The target is a thermonuclease family protein, or possibly one domain of it, and the binder was a nanobody of 123 residues.

Target sequence: MTDETDLYFYKATVRRVVDGDTVDLDVDLGMKCHVHERIRFNNFDAPETYGVKKDSEEYQRGLAAKIELQTLLPVGREVFVKTFKDKTGKYGRYIAQIFTGGINVGEFMVSSGHEK

Starting nanobody: QVQLVESGGGLVQAGGSLRLSCAASGSIFRIVRAGWYRQAPGKERELVAAILETGFTFYADSVKGRFTISRDNAKNTVYLQMNSLKPEDTAVYYCNFRARESISSSGYYVSYWGKGTPVTVSS

In silico complex, binder last:
């Protein structure tokens, strides 16, 4: 258990889906330590809904992505999250992959045709 | 325009089986993912099963081993075989396709939803 890929893998609980590729999690770091973090998928980029006309194709695609993600990650769902060292301070978000029910959620979103 | 038509729902006794079908009408070029969702009264819609165009399948934990999703690409149809039904499977079942209408579309996929088919499992 000394491989770096064995690190940064945590149990978490979904607090809310922010948009099609951004999720707020309650991350269990162990040792009675929990943090609330906003994460973005490192392996998936959803169409935008912020600053886009609501009748546009991009808005509708982004809304479809958000709805799908909410369905996979309802509030209270227990998930696993793998975070990556490159937590740039530019945007105040961590990048990660999320796993539920044996599914890599970001890969499922891409394979389902939700990518930007 | 594309419309999805579900069929096969209804009332069934616990332990019974139903087979749902969902067919697309209209011009569809490519379906990258087809799936079934369900929504019970007072609950959030949940993914039940999905099948990618590659044939790879996903199932909710609550239905694994009891439900089987399949698709017939030539007919633009997806099926859900539901065996060993339980009262907690009672819901409206919705078909969903992620697809393009034609090769000349904007190059991205959109969601198409069926109107839903009710399934009631009595004890």
């Amino acid at each position: 258990m000394t491989d770096e890929t064995d690190l940064y893998f945590y149990k978490a609980t979904v607090r809310r889906v922010v948009d099609g590729d951004t999720v707020d999690l309650d991350v269990d770091l162990g040792m009675k330590c929990h943090v609330h973090e906003r994460i973005r998928f490192n392996n998936f980029d959803a169409p935008e809904t912020y600053g886009v006309k609501k009748d546009s194709e991009e808005y509708q695609r982004g809304l479809a992505a958000k709805i799908e993600l909410q369905t996979l990650l309802p509030v209270g769902r227990e998930v696993f999250v793998k975070t990556f060292k490159d937590k740039t301070g530019k945007y105040g978000r961590y990048i990660a992959q999320i796993f539920t029910g044996g599914i890599n959620v970001g890969e499922f979103m891409v394979s389902s045709g939700h990518e930007k | 325009q594309v419309q999805l038509v579900e069929s096969g729902g209804g009332l069934v006794q616990a332990g019974g089986s139903l087979r749902l079908s969902c067919a697309a009408s209209g011009s569809i070029f490519r379906i990258v993912r087809a799936g079934w969702y369900r929504q019970a009264p007072g609950k959030e819609r949940e993914l039940v099963a999905a099948i990618l165009e590659t044939g790879f399948t996903f199932y909710a934990d609550s239905v694994k081993g009891r439900f089987t999703i399949s698709r017939d690409n030539a007919k633009n149809t997806v099926y859900l075989q539901m065996n060993s039904l339980k009262p907690e499977d009672t819901a409206v079942y919705y078909c969903n396709f992620r697809a393009r209408e034609s090769i000349s579309s904007s190059g991205y996929y959109v969601s198409y939803w069926g109107k839903g088919t009710p399934v009631t499992v009595s004890s």

Numbering runs sequentially along each chain, without an antibody scheme. The site was largely helical: one stretch of the target ran from E57 to L72, and another carried F108 and S112 into a loop containing G113 and H114. At the start, the nanobody's R33 formed a salt bridge with target E68, CDR2 lay over target I103, F108 and S111, and CDR3 reached the loop and target E57 and R61.

Every structure and effect on binding described here was computed, and none was measured. Each candidate was built on, and compared with, the template, meaning the best design up to that point. Changes always refer to the nanobody.

## Candidate 1: positions 107 and 109

G107→R and Y109→F, both in CDR3, together had a positive predicted effect. Residue 107 had no steady target contact before or after, and F109 rested on target G113 as the tyrosine had, so that contact apparently needed no hydroxyl. The contacts did not explain the gain, and neither change could be credited alone. Both entered the template.

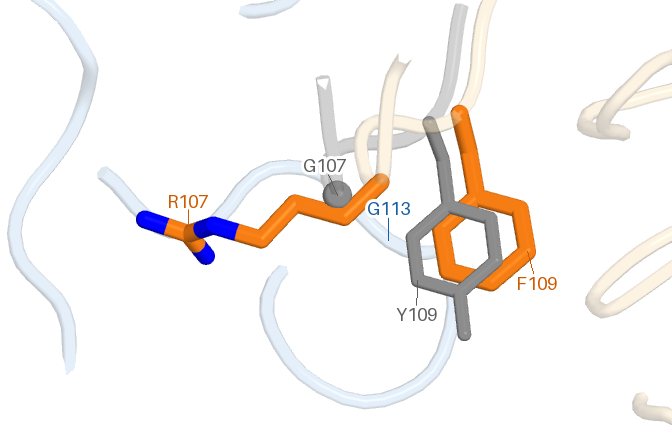
G107→R and Y109→F with target G113, showing old side chains in gray, new ones in orange and target residues in blue. Here and below, any dashes link polar atoms that lie close in one sampled model; the discussion ignores those that don't recur across predictions.

## Candidate 2: position 52

With L52→I in CDR2, the design came out far ahead in the prediction. Leucine had touched target F108 and S111, whereas isoleucine kept only S111. Around it, the nanobody's V32 gained target G113, R33 gained target F108, and F58 traded target I103 for E107. Isoleucine is just as hydrophobic but branches nearer the backbone, which may have let its neighbours settle more closely. The change was kept.

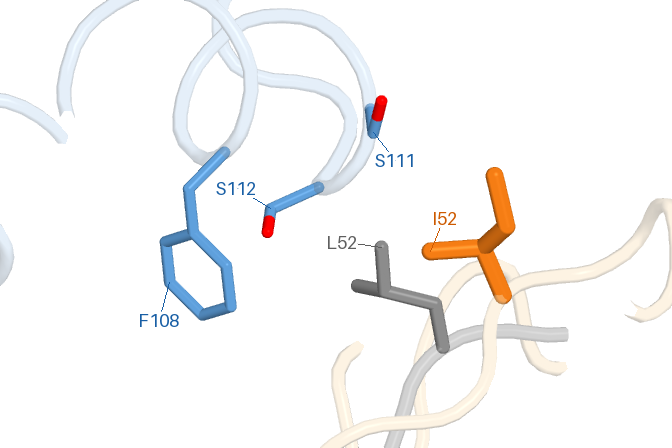
L52→I with target F108, S111 and S112.

## Candidate 3: position 32

The calculation favored V32→I in CDR1. Valine had packed against target S112 and G113, while the larger isoleucine only grazed these and S111. In the framework, however, Y37 gained target L72 and W113 gained target T71. The benefit may therefore have come from a small adjustment in how the nanobody sat. I32 joined the template.

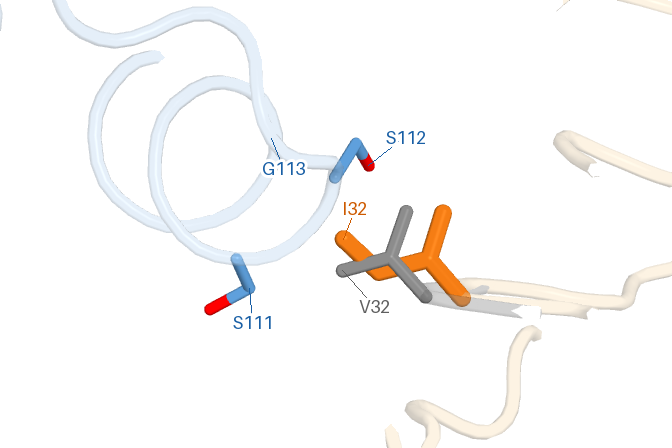
V32→I with target S111, S112 and G113.

## Candidate 4: positions 59 and 98

Y59→L in CDR2 with R98→P in CDR3 was far inferior by the score. Residue 59 brushed target I103 in either form. R98 had hydrogen-bonded to the backbone of target S112 and lain against S112 and H114, but proline retained only a faint touch on S112. Having neither arginine's reach nor its hydrogen-bond donors, proline was the likelier cause. Both changes were dropped.

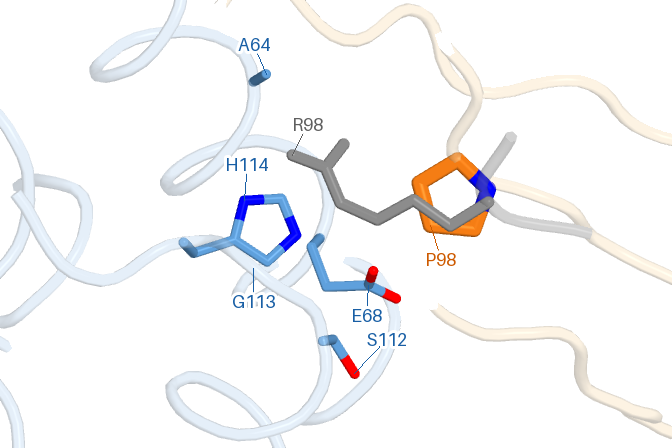
R98→P with target A64, E68, S112, G113 and H114.

## Candidate 5: position 59

Y59→R in CDR2 was neutral in the prediction. Like tyrosine, arginine hardly met target I103, as expected for a position at the rim. Elsewhere, the nanobody's I32 gained packing on target S112 and its Y108 lost target R61. The template kept Y59.

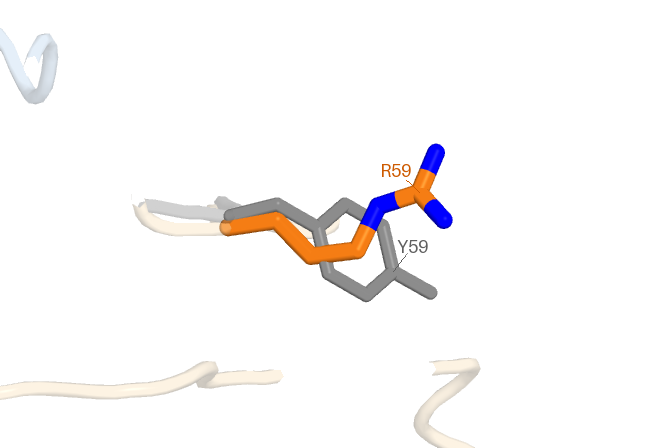
Y59→R, with no target residue close enough to be drawn.

## Candidate 6: position 50

The predicted effect of A50→G in CDR2 was strongly negative. The alanine methyl group had sat against target F108, and with glycine no reliable binding pose emerged. Removing the methyl probably left a gap beside the aromatic ring, and glycine may also have loosened the backbone. A50 stayed.

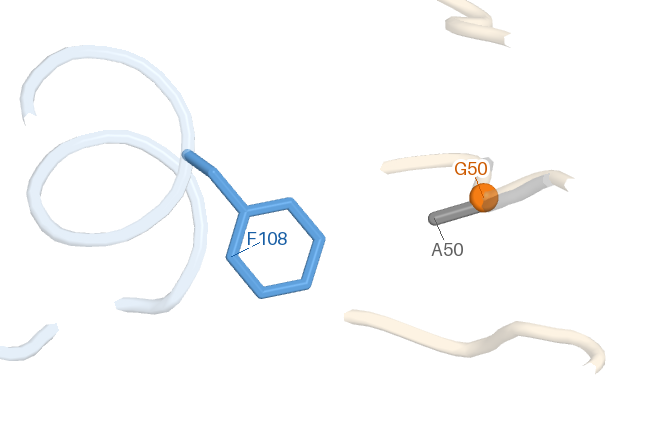
A50→G, laid onto the template's pose, with target F108.

## Candidate 7: positions 53 and 108

Combining E53→D in CDR2 with Y108→L in CDR3 put the design far behind in the prediction. Neither acid at 53 contacted the target steadily, and leucine took over the tyrosine's packing on target E57 and R61. Farther away, framework Y37 and W113 lost target L72 and T71, respectively. The local contacts did not explain the loss or show which change caused it. The template was unchanged.

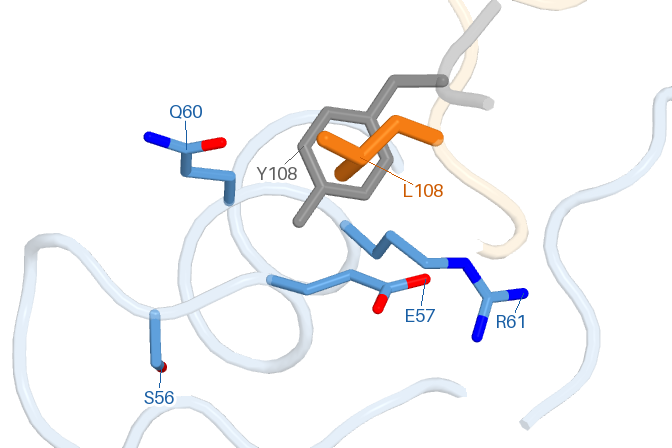
Y108→L with target S56, E57, Q60 and R61.

## Candidate 8: position 108

Y108→D in CDR3 was heavily disfavored by the calculation. The tyrosine had lain against target E57 and R61, whereas the variant could not be placed with confidence. Long charged side chains offer nonpolar stems to pack on. Aspartate was probably too short and polar to use them, and E57 may have repelled it. It was not kept.

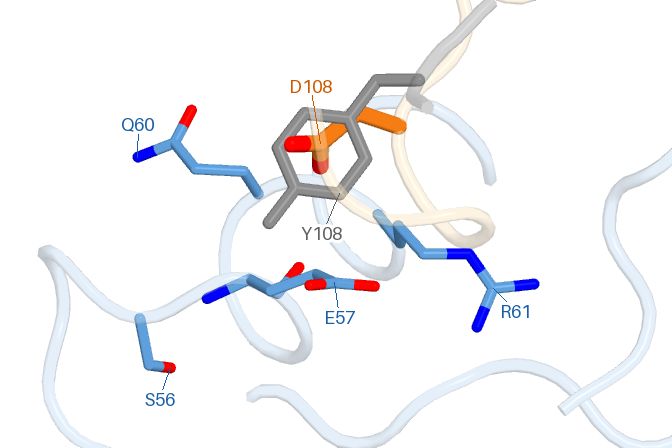
Y108→D, laid onto the template's pose, with target S56, E57, Q60 and R61.

## Candidate 9: positions 59 and 108

Y59→A in CDR2 and Y108→Q in CDR3 gave a design far inferior by the score. The tyrosines had provided a slight touch on target I103 and packing on target E57 and R61, respectively, and without them the pose was uncertain. Glutamine is uncharged, so polarity itself may have been a problem at 108, although A59 could have contributed. Neither was retained.

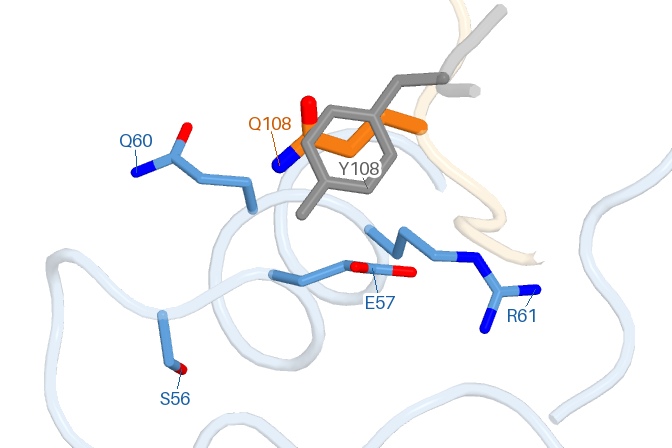
Y108→Q, laid onto the template's pose, with target S56, E57, Q60 and R61.

## Candidate 10: position 52

For I52→Q in CDR2, the predicted effect was sharply negative. Isoleucine had packed against target S111, but glutamine yielded no dependable pose. A flexible side chain ending in an amide was probably a poor substitute for a compact hydrophobic one. The template kept I52.

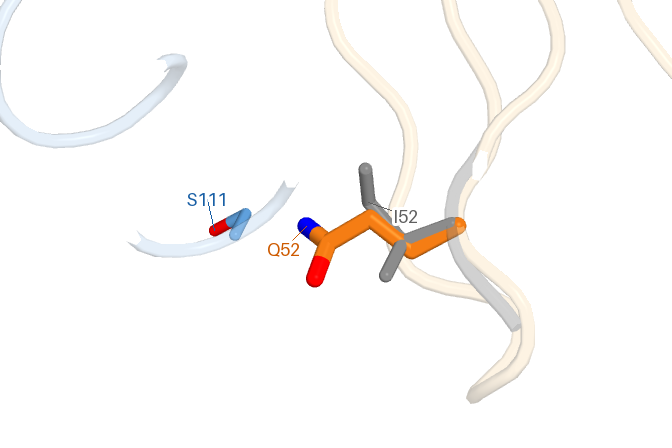
I52→Q, laid onto the template's pose, with target S111.

## Candidate 11: positions 105 and 108

S105→H and Y108→L, both in CDR3, came out ahead in the prediction. Residue 105 made no steady target contact in either form. Where tyrosine had met target E57 and R61, leucine now met Q60 and R61. The nanobody's S106 gained a hydrogen bond to target E57, and the backbone of its R107 bonded to target E57 and R61.

The loop seemed to have seated itself better against the helix. Since the same leucine had fared poorly alongside E53→D, its effect could not be separated from its partner's. Both changes were carried forward.

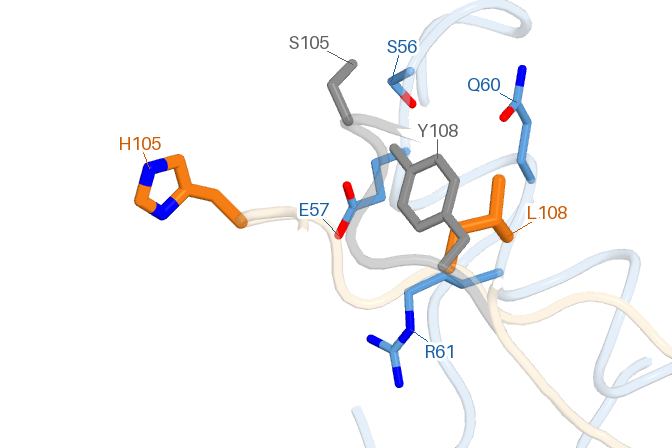
S105→H and Y108→L with target S56, E57, Q60 and R61.

## Candidate 12: position 33

The calculation strongly disfavored R33→S in CDR1. Arginine had formed the salt bridge with target E68, packed on target F108 and S112, and hydrogen-bonded to S112. Serine only skimmed S112. The nanobody's R98 took up a salt bridge with E68 and its E46 formed one with target R77, but its L108 lost target Q60 and R61. Replacement charge pairs apparently could not make up for the lost packing. R33 remained.

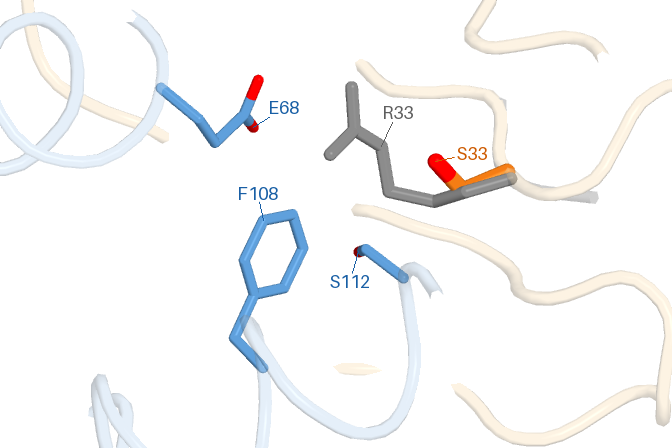
R33→S with target E68, F108 and S112.

## Candidate 13: positions 52 and 108

I52→K in CDR2 with L108→D in CDR3 fell far behind in the prediction. The old side chains had packed on target S111 and on target Q60 and R61, respectively, and the variant had no trustworthy pose. Both changes put charge into a hydrophobic contact, so either could have been responsible. Both were discarded.

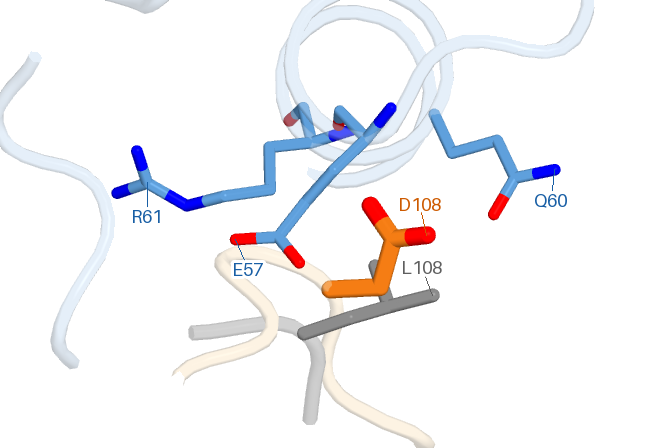
L108→D, laid onto the template's pose, with target E57, Q60 and R61.

## Candidate 14: positions 98 and 108

By the score, R98→Y with L108→R, both in CDR3, was much inferior. Tyrosine kept the packing on target H114 but hydrogen-bonded to the backbone of target A64 instead of S112. Arginine at 108 lost leucine's contacts with target Q60 and R61, perhaps repelled by the latter. The bonds from the nanobody's S106 and R107 to that helix also vanished. The template stood.

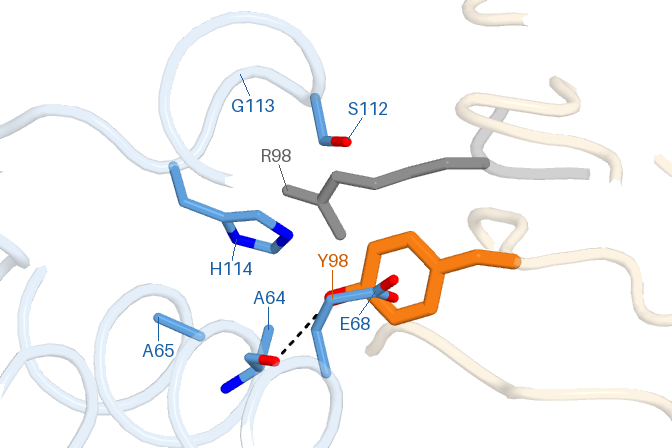
R98→Y with target A64, E68, S112 and H114.

## Candidate 15: position 58

F58→D in CDR2 had a large negative predicted effect. The ring had covered target E107, F108 and S111, and no convincing pose was found without it. Aspartate removed a broad nonpolar surface and would have brought a negative charge near target E107, both plausible costs. F58 was retained.

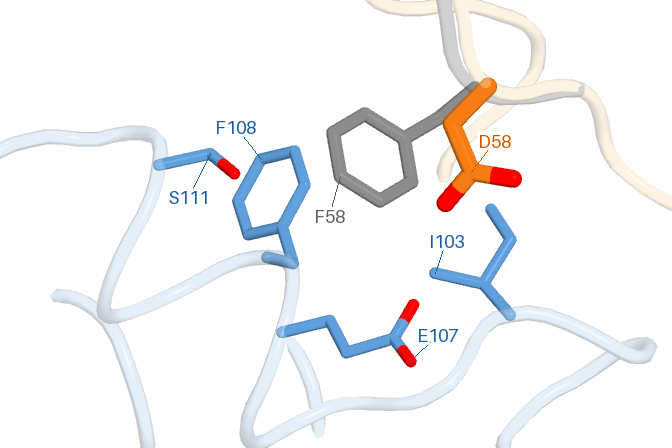
F58→D, laid onto the template's pose, with target I103, E107, F108 and S111.

## Candidate 16: position 98

On its own, R98→P in CDR3 came out far behind in the prediction. Arginine's hold on target S112 and H114 disappeared, and the pose shifted. The nanobody's Y37 lost target L72, S106 its bond to target E57, and R107 its bond to the backbone of target E115. Proline alone was thus enough for a large loss, supporting the reading of candidate 4. It was not adopted.

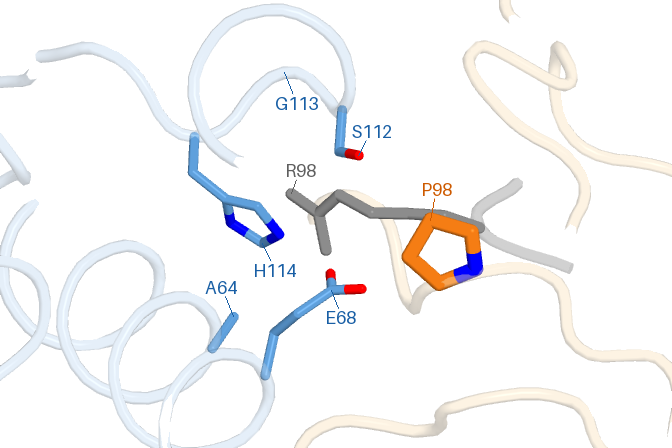
R98→P with target E68, S112, G113 and H114.

## Candidate 17: positions 98 and 108

R98→G and L108→V, both in CDR3, were disfavored by the calculation. Neither smaller residue contacted the target steadily, so their packing on target S112, H114, Q60 and R61 was lost, as were the helix bonds from the nanobody's S106 and R107. New contacts from its I32, R100 and F109, to target S112, G113 and A64 respectively, may have limited the damage. Neither change was kept.

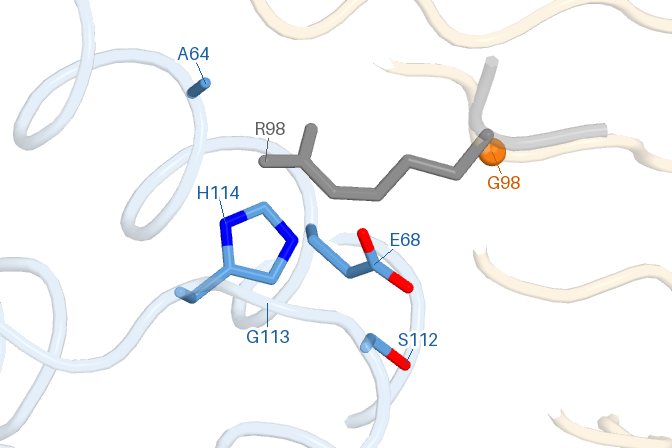
R98→G with target E68, S112, G113 and H114.

## Candidate 18: positions 99 and 107

The predicted effect of A99→V with R107→G, both in CDR3, was negative. Residue 99 had no steady target contact either way. R107 had bonded through its backbone to target E57 and R61, packed on R61 despite their like charges, and reached the backbone of target E115. Glycine merely brushed E57, and the nanobody's A50, S106 and L108 also lost contacts. Arginine may have steadied the loop, though V99 could have shared the blame. The template did not change.

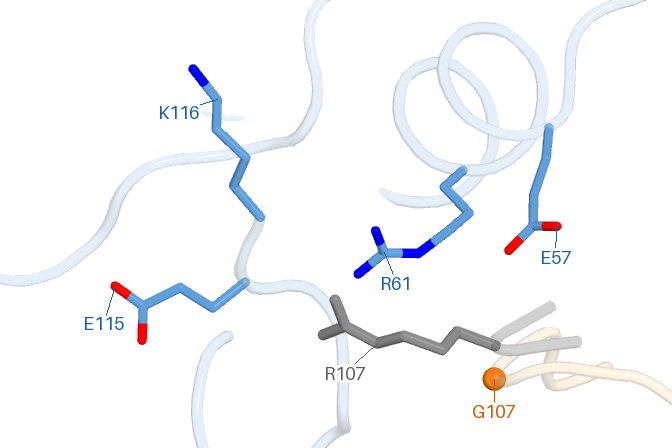
R107→G with target E57, R61, E115 and K116.

## Candidate 19: position 32

I32→Y in CDR1 was far inferior by the score. Isoleucine had lightly touched target S111, S112 and G113, and tyrosine left the pose unresolved. Since valine and isoleucine both fitted, the ring was probably too bulky. I32 stayed.

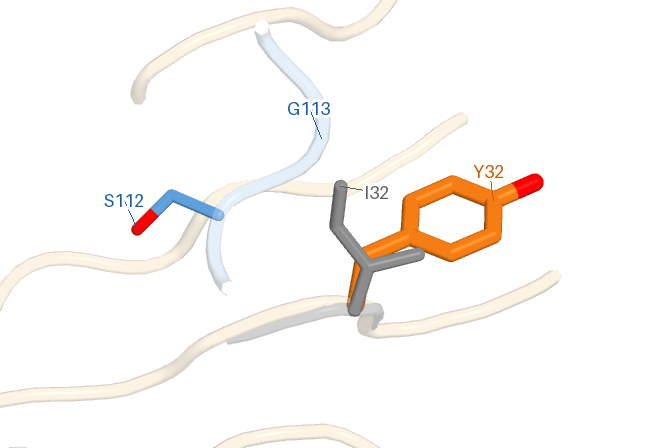
I32→Y, laid onto the template's pose, with target S112 and G113.

## The resulting design

Candidate 11 was the best overall, far ahead of the start in the prediction and with a confidently modelled interface. It carried V32→I, L52→I, S105→H, G107→R, Y108→L and Y109→F.

Final nanobody: QVQLVESGGGLVQAGGSLRLSCAASGSIFRIIRAGWYRQAPGKERELVAAIIETGFTFYADSVKGRFTISRDNAKNTVYLQMNSLKPEDTAVYYCNFRARESISHSRLFVSYWGKGTPVTVSS

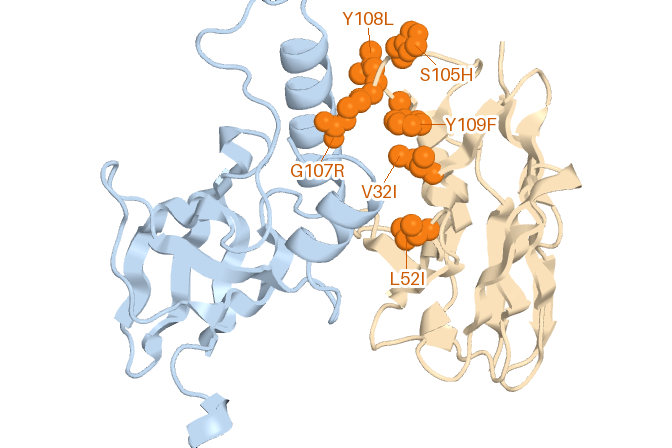
The whole final complex, with the target in pale blue, the nanobody in pale orange and side chains that differ from the start as orange spheres.

## What this target wants

The predictions favored close hydrophobic packing around target F108 and S111, supplied by a small A50, a branched I52 and an aromatic F58. At nanobody position 32 they preferred isoleucine. Framework Y37, L47 and W113 extended the modelled contact over target T71, L72 and I103.

They also favored arginines that both packed and bonded: R33 at target E68 and S112, and R98 at target S112 and H114. Against target E57, Q60 and R61, the preferred CDR3 combined hydrogen bonds from S106 and R107 with leucine at 108, although the evidence for R107 and L108 came only from paired changes.

The calculations argued against polar or charged replacements at nanobody positions 52, 58 and 108, glycine at 50, a bulky ring at 32, and giving up either R33 or R98.